The target is an outer membrane protein beta-barrel domain-containing protein from Bacteroidota.

Target sequence: MKRIPLFIGLALMMLSTATHAQRGRKNLPNFDSRLYHFGFILSANSSDFNFAVADSASDSFRGVNNVPQAGFNMHLMASYTLSRHWRLRFVPGLSFQDRGLDYTIEGSNNVIKRTEAVNLDIPLLLKWRTDRVDNFAAYALFGVKYARDFQSQENVNQQLQSDNILRLKSGNIAADIGAGIDIFLPFFKLAIQAKTEHGLRNVLIPDDSIYASPLDFLRTRSFVLSFCFEG

Starting nanobody, numbered sequentially: QVQLVESGGALVQPGGSLRLSCAASGFTSRPSFTRWYRQAPGKEREWVAPITNINGDTSYEDSVKGRFTISRDDARNTVYLQMNSLKPEDTAVYYCAKFYRDSSNYYLLSWGQGTQVTVSS

In silico complex, binder last:
Amino acid sequence: MKRIPLFIGLALMMLSTATHAQRGRKNLPNFDSRLYHFGFILSANSSDFNFAVADSASDSFRGVNNVPQAGFNMHLMASYTLSRHWRLRFVPGLSFQDRGLDYTIEGSNNVIKRTEAVNLDIPLLLKWRTDRVDNFAAYALFGVKYARDFQSQENVNQQLQSDNILRLKSGNIAADIGAGIDIFLPFFKLAIQAKTEHGLRNVLIPDDSIYASPLDFLRTRSFVLSFCFEG
Amino acid sequence: QVQLVESGGALVQPGGSLRLSCAASGFTSRPSFTRWYRQAPGKEREWVAPITNINGDTSYEDSVKGRFTISRDDARNTVYLQMNSLKPEDTAVYYCAKFYRDSSNYYLLSWGQGTQVTVSS
């Protein structure tokens, strides 16, 4: 999280130069009449879990707390224009996500269990955009995505590990909700976008380990800040 | 800091009833809930009951289901465990613990010192 200020600073500098350079007529005057267009998206993410502790958790289990972890995304985007204000986006790509849980067990130092993921994302999103004012528009974004984790330790044998690990399912479905602004530059459209992603599926693989047994469910959660380059 | 004091432990006959209290004092601005535990002689401490969540659902350990009931008095910042139809197997030191809980964090805030409940003829 503390690394984000540099990213935001660069975005603000790009926005400042864009607004200064737009003196005169509207950029890309026919962009919105196109039936479809393409782009790519670079993103930072902050990922953690939405979880519940089982009522029957043992006495020695004293706590578990999220340690949100930073990651990044690289996506391609295909946008199809449904109407004046509505667009459908297909946004396949890769997401590098880390999540941490800080466990408090009686008689032990705290242990942070990290789960690392390289997800193949297949999102399908609806975009509702305001009318364009000069070289700007605002929008809302929502939809669903399927994600497949290529680094999943779903089938790891706990008896062969030096430490027990927290095992997660490799497939996941999430709901995405976000908002952003479109900035029309002379040769392409830049969007600055923020999105939350909420897993709809319990990704916890239950076992008797001291890290999985106290948990009733784990669902993924992410905050995503994106720069979209559309042309 | 939240401090917890249990009270109400006593010697009772089988079939009797007892009400335990868990009074909280100190700084309490964070949302929290109370769990009851017990530790019988020679056995590990086990949970007995959590207090109801926001939706009013309450779970109990199977051996006490239907006999024990949790209630609370928010004005006194106190949680009660009403124990009915007591059996000799219910003999234990009873503890309350207060936890912070949301969808992102779960951690112990405080333990009580415990109160002895003895069920014998």

All structures and binding outcomes here were predicted computationally, and none was measured.

## Candidate 1: S103I, N105R, Y107F

S103I, N105R and Y107F were made together in the binder's CDR3. S103 had hydrogen-bonded to target R221 and paired backbones with target F51. N105 had rested against target N65, and Y107 had grazed target R62, G63 and N65. The prediction classified the combination as strongly affinity-reducing. No reliable bound structure emerged, and the loss could not be assigned to any one substitution.

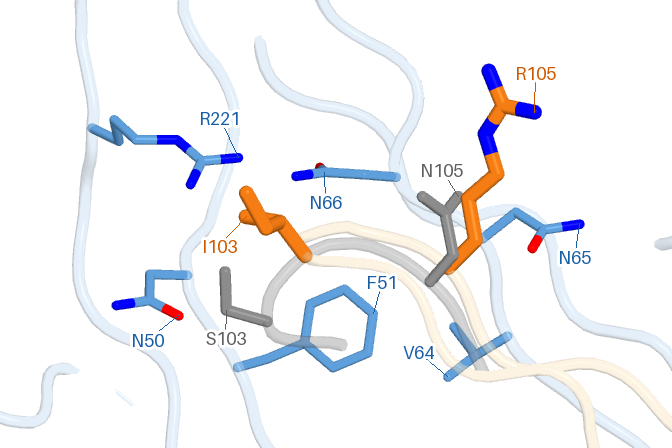
S103I and N105R near target F51, N65 and R221, with old side chains gray, new ones orange and target residues blue. Each close-up shows one of several predicted models, with close polar atoms joined by dashes; some don't hold up in repeat predictions, and the text doesn't count them.

## Candidate 2: S103R

S103R alone replaced the serine that had bonded to target F51 and R221. Against the parent, still the starting design, it was predicted to make a far poorer binder. The complex could not be modelled with confidence. Arginine probably brought too much bulk here, along with a positive charge close to target R221.

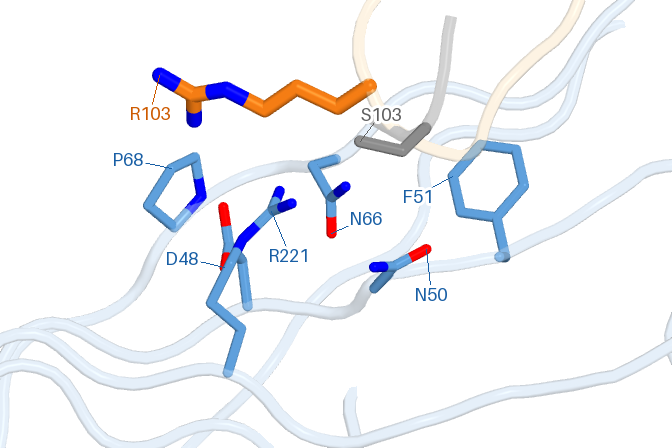
S103R overlaid on the parent's pose, near target N50, F51 and R221.

## Candidate 3: L108Y

L108Y changed a CDR3 leucine that had lain against target R62 and paired backbones with it. Its effect on binding was evaluated, and the computed call was strongly unfavorable. The binder had no dependable placement. The larger, stiffer ring may have been unable to fit beside target R62 while the backbones stayed paired.

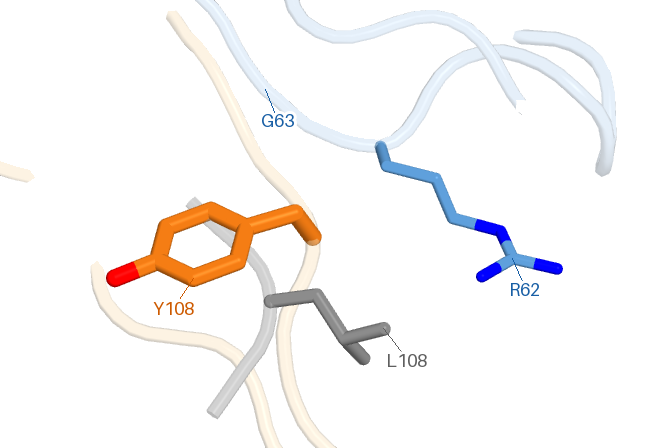
L108Y overlaid on the parent's pose, beside target R62 and G63.

## Candidate 4: F33Y

F33Y added a hydroxyl to a CDR1 ring that had made no steady contact with the target. The predicted classification was affinity-enhancing, and this candidate became the parent. Y33 hydrogen-bonded to target D55, while binder R35 gained a bond to the backbone of target A57. The hydroxyl likely helped by offering the aspartate a donor while preserving the ring.

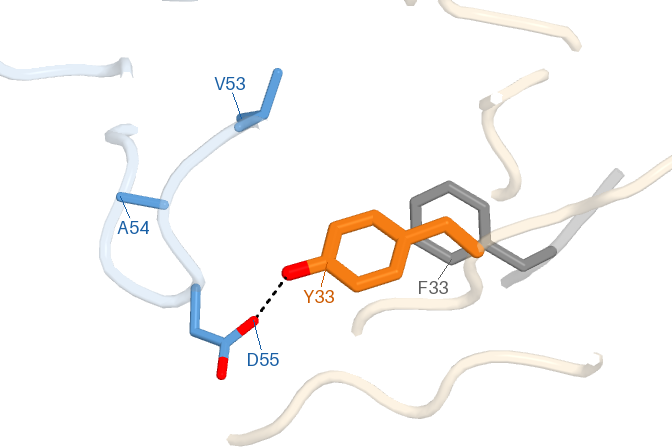
F33Y beside target V53, A54 and D55.

## Candidate 5: Y33F, P50Y, N105R

Y33F, P50Y and N105R touched all three CDRs. Y33 had bonded to target D55, P50 had packed against that same aspartate, and N105 had contacted target N65. Compared with the parent, the set was expected to leave a much poorer binder. No trustworthy pose was found. Y33F undid a helpful substitution and probably contributed, but the individual effects were not separated.

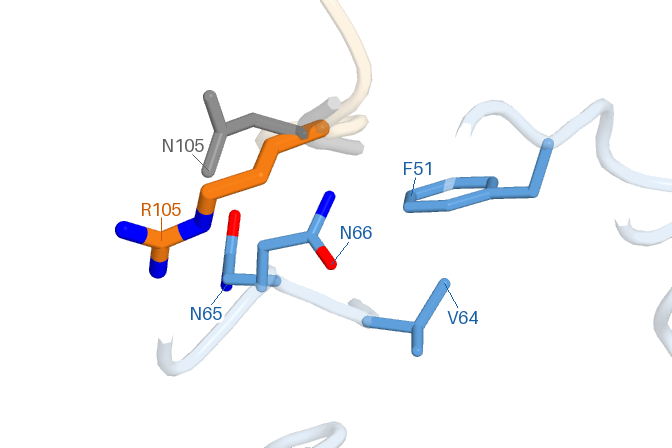
N105R overlaid on the parent's pose, near target V64, N65 and N66.

## Candidate 6: S59N, R101P, S103I

This candidate combined S59N in CDR2 with R101P and S103I in CDR3. S59 had packed against and bonded to target D55, R101 had brushed target A52 and V53, and S103 had bonded to target F51 and R221. The modelled effect on binding was strongly unfavorable. Without a reliable complex, the cause stayed uncertain. Isoleucine removed the hydroxyl at binder position 103, and proline may also have distorted the loop.

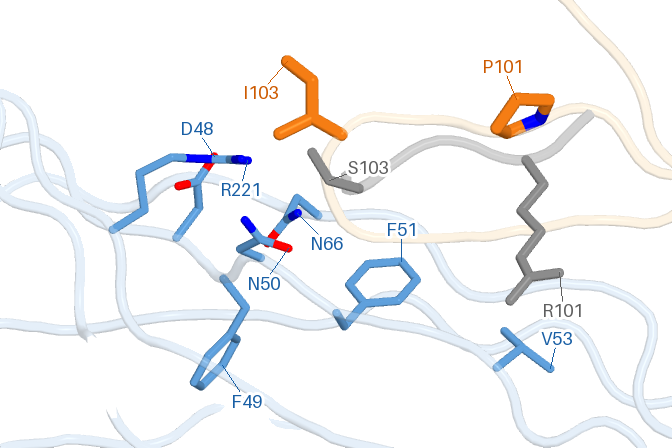
S103I and R101P overlaid on the parent's pose, near target F51, V53 and R221.

## Candidate 7: Y106R

Y106R replaced a CDR3 tyrosine that had packed against target V53, F61 and G63, with its backbone bonded to target V64 and N65. The prediction classed it as sharply affinity-reducing. The model gave no convincing bound arrangement. A flexible, charged side chain was probably a poor substitute for a ring on this largely nonpolar patch.

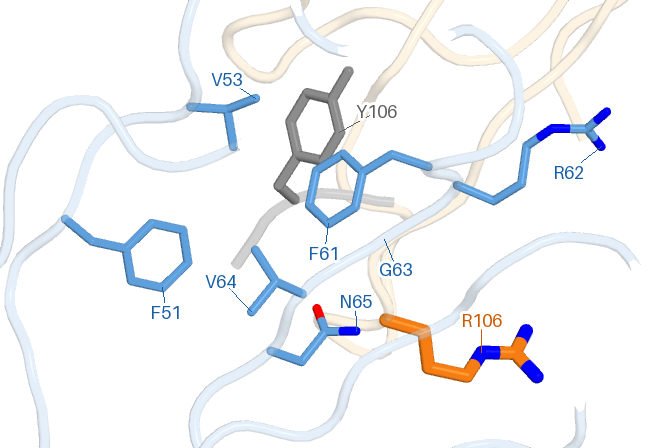
Y106R overlaid on the parent's pose, among target V53, F61, G63 and V64.

## Candidate 8: S103V

S103V put a small, branched, nonpolar residue in place of the serine bonded to target F51 and R221. Against the parent, it was predicted to bind far more weakly. Its contacts could not be established. Since both valine and arginine fared badly alone, the position appeared to need serine's small size, its hydroxyl, or both.

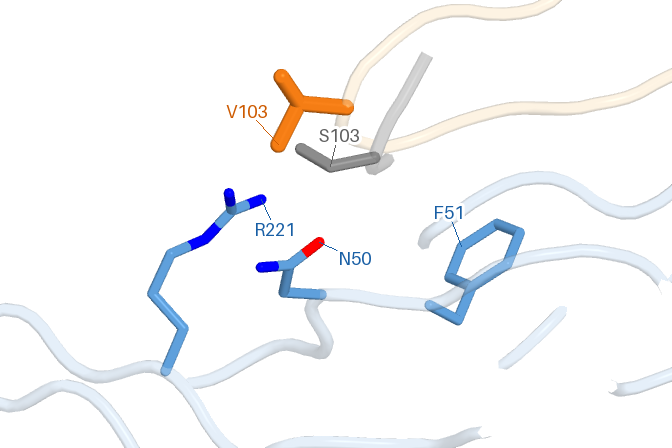
S103V beside target N50, F51 and R221.

## Candidate 9: R30S, S59N, R101Y

R30S, S59N and R101Y came together. R30 in CDR1 had made no steady target contact, S59 had bonded to target D55, and R101 had only skimmed target A52 and V53. The set was evaluated for binding, and the computed call was favorable, so all three were carried forward.

S30 made no steady contact either, and N59 kept the packing and bond to target D55. Y101 lay against target V53 and bonded to its backbone. Elsewhere, binder R35 gained a bond to the backbone of target A54, binder R45 formed a salt bridge with target D59, and binder Y106 reached target F51. These contacts may have helped, but no single substitution could be credited.

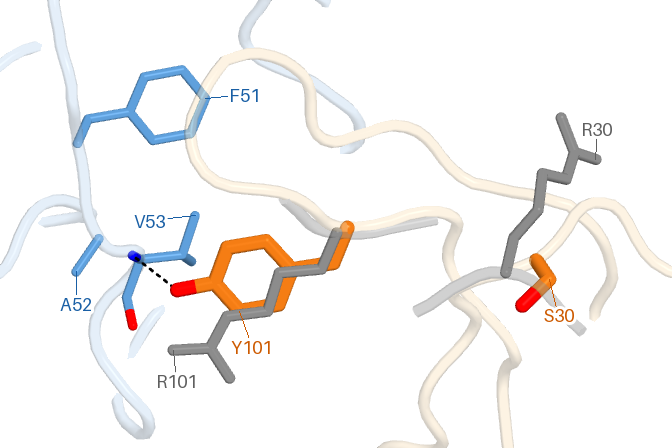
R101Y and R30S, shown with target F51, A52 and V53.

## Candidate 10: N59S

N59S restored serine where asparagine had packed against and bonded to target D55. The predicted classification was about affinity-neutral, and the parent kept N59. Serine retained the hydrogen bond without the packing, and binder R45 no longer sat near the like charge of target R62. Either small polar residue seemed adequate, suggesting that S59N had contributed little to the preceding gain.

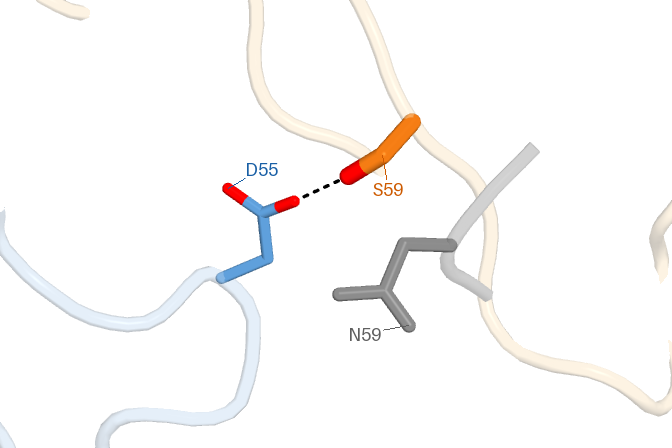
N59S beside target D55.

## Candidate 11: N55Y

N55Y changed a binder CDR2 residue with no lasting target contact. Relative to the parent, it was predicted to leave binding essentially unchanged, and it was not kept. The tyrosine found no steady partner either, probably because this position lay outside the working interface.

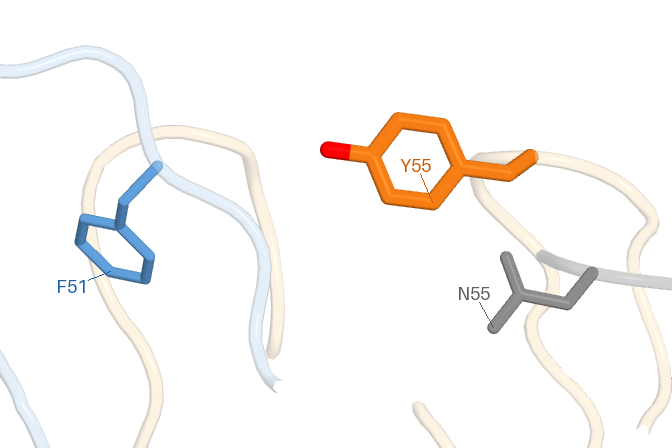
N55Y with target F51, the parent overlaid on the candidate's pose.

## Candidate 12: R35G, D102N, S104F

The binder received R35G in CDR1 and D102N and S104F in CDR3. R35 had bonded to the backbone of target A54 and D55, and D102 had lightly touched target F51. S104 had bonded to target R221 and, through its backbone, to target N66. The computed call on binding was strongly unfavorable. No credible pose remained. Losing the arginine's bonds or crowding position 104 could each explain the result, but neither was tested alone.

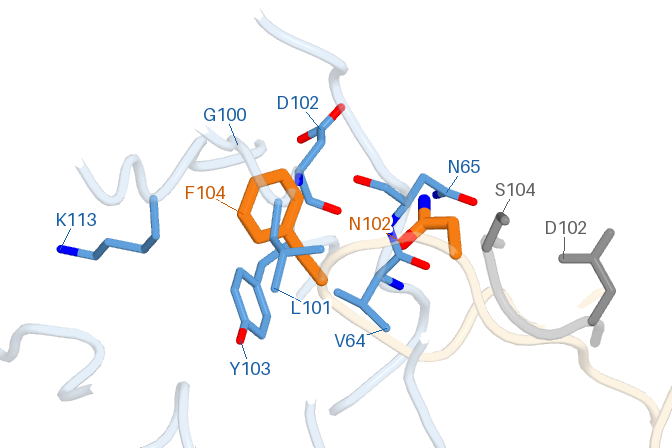
Binder S104F and D102N overlaid on the parent's pose, with target V64, N65, Y103 and K113.

## Candidate 13: Y101S

Y101S removed the CDR3 ring that had rested on target V53 and bonded to its backbone. The prediction classified it as affinity-enhancing, and it became the parent. S101 made no steady target contact, and binder Y106 stopped packing against target V64, but binder S103 regained its hydrogen bond to target R221. A smaller residue may have let the loop settle more favorably, though the contacts did not fully explain the gain. The tyrosine's own contacts were evidently dispensable.

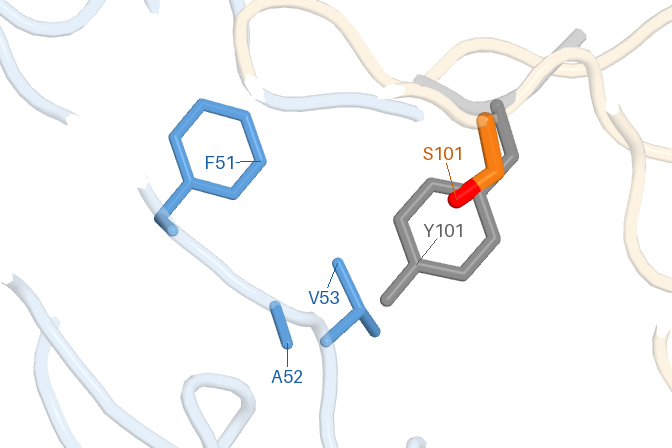
Y101S near target F51, A52 and V53.

## Candidate 14: Y106N

Y106N replaced the tyrosine that now covered target F51, V53, F61 and G63. Against the parent, it was predicted to produce a far poorer binder. Asparagine kept the backbone bonds to target V64 and N65 but packed only against target V53. Binder Y37 and W111 lost their packing against target S58 and D59, respectively, although binder R35 gained a bond to the backbone of target A57. Taken with Y106R, this suggested that broad aromatic packing mattered and that backbone pairing alone was insufficient.

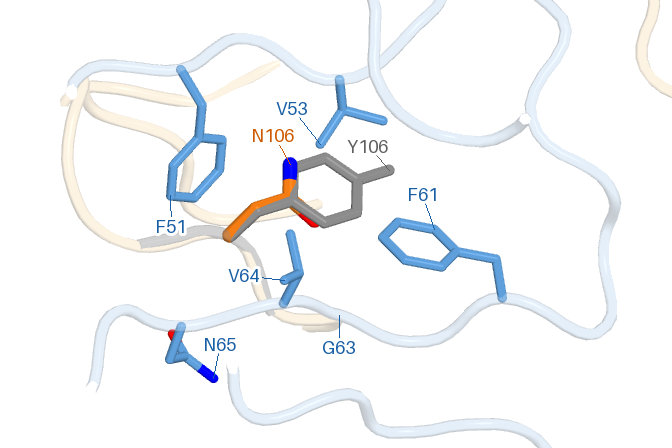
Y106N among target F51, V53, F61 and G63.

## Candidate 15: S104E

S104E placed an acid where the CDR3 serine had bonded to target N66 and R221. Its effect on binding was evaluated, and the predicted call was unfavorable. Glutamate kept the backbone bonds to target N66, packed against target R221 and formed a salt bridge with it, while binder S103 lost its bond to that arginine. The new charge pair may have displaced a more useful interaction, or failed to repay the cost of stripping water from the charges.

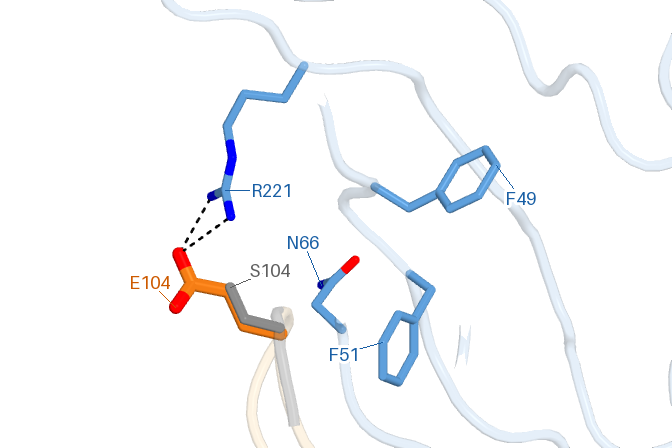
S104E near target F49, F51, N66 and R221.

## Candidate 16: P50Y

P50Y, this time alone, replaced the CDR2 proline that had sat against target D55. The computed classification was affinity-reducing. Tyrosine kept that packing and added a hydrogen bond to the aspartate, but binder Y37 lost contact with target S58. Accommodating the ring may have shifted the target loop against the framework, costing more than the new bond returned.

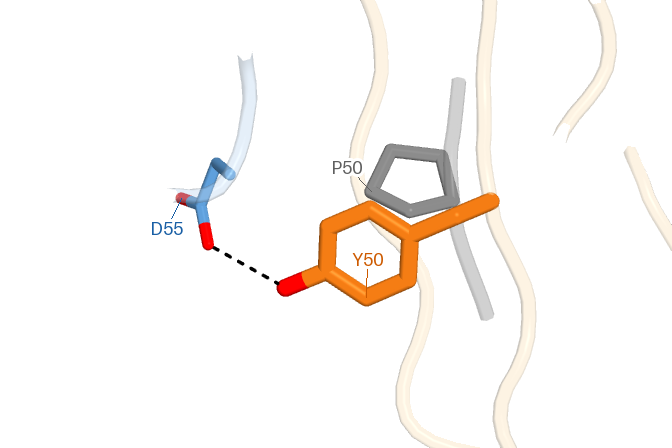
P50Y beside target D55.

## Candidate 17: N59M

N59M exchanged the CDR2 asparagine that had packed against and bonded to target D55 for a nonpolar residue. Compared with the parent, it was expected to leave a much weaker binder. Methionine still touched the aspartate but lost the hydrogen bond. Binder Y37 also lost its packing against target S58 and D59, as did binder R45 against target D59. Since serine and asparagine had performed alike, a compact hydrogen-bond donor was the likely requirement.

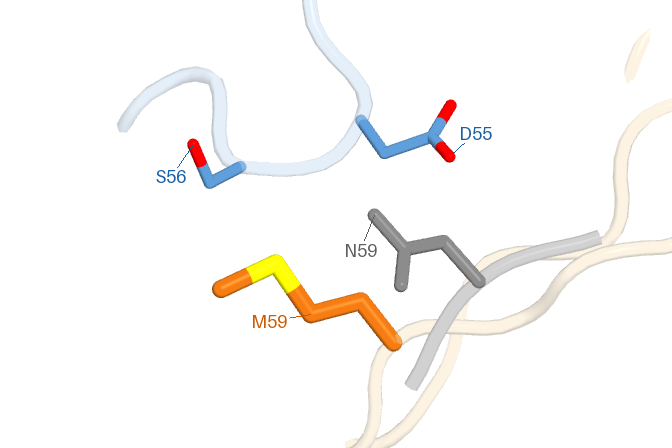
N59M beside target D55 and S56.

## The resulting design and the target's preferences

Candidate 13 was the best overall and was predicted to bind far better than the start, with moderate confidence in its modelled interface. Its net substitutions were R30S, F33Y, S59N and R101S.

Final sequence: QVQLVESGGALVQPGGSLRLSCAASGFTSSPSYTRWYRQAPGKEREWVAPITNINGDTNYEDSVKGRFTISRDDARNTVYLQMNSLKPEDTAVYYCAKFYSDSSNYYLLSWGQGTQVTVSS

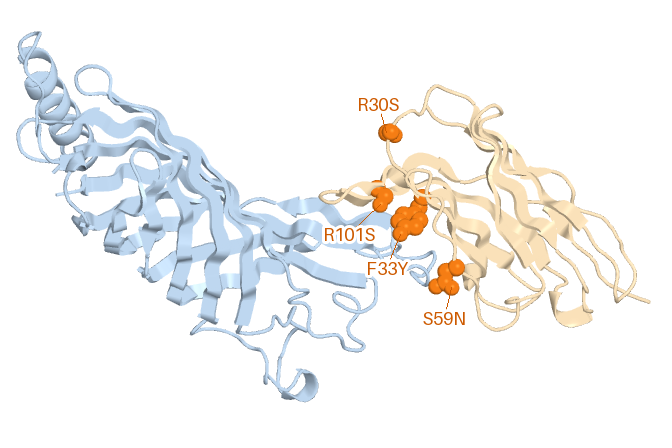
The whole final complex, with the target pale blue, the binder pale orange and side chains that differ from the start as orange spheres.

The predictions favored a CDR3 whose backbone paired with the target's strands, joining binder S103, S104, Y106 and L108 to target F51, N66, V64 and R62, respectively. Among the side chains tried, they preferred serine at binder positions 103 and 104 beside target R221, the aromatic ring at 106 over target F51, V53, F61 and G63, and leucine at 108. Serine was preferred to tyrosine at binder position 101 despite making no steady contact.

The rest of the interface centered on the target loop around D55 and D59. There the predictions favored a small donor, serine or asparagine, at binder position 59, and proline over tyrosine at 50. Tyrosine was favored over phenylalanine at 33, although its bond to target D55 was not among the final contacts. Binder R35 held the loop's backbone, and framework residues Y37, R45, W47 and W111 packed against the loop, but none of these was varied alone.

The predictions argued against added bulk at binder positions 50, 103, 104 and 108, loss of the ring at 106, and a nonpolar residue at 59. They also disfavored substitutions that gained a hydrogen bond or salt bridge while disturbing a neighbor's contact, as P50Y and S104E did.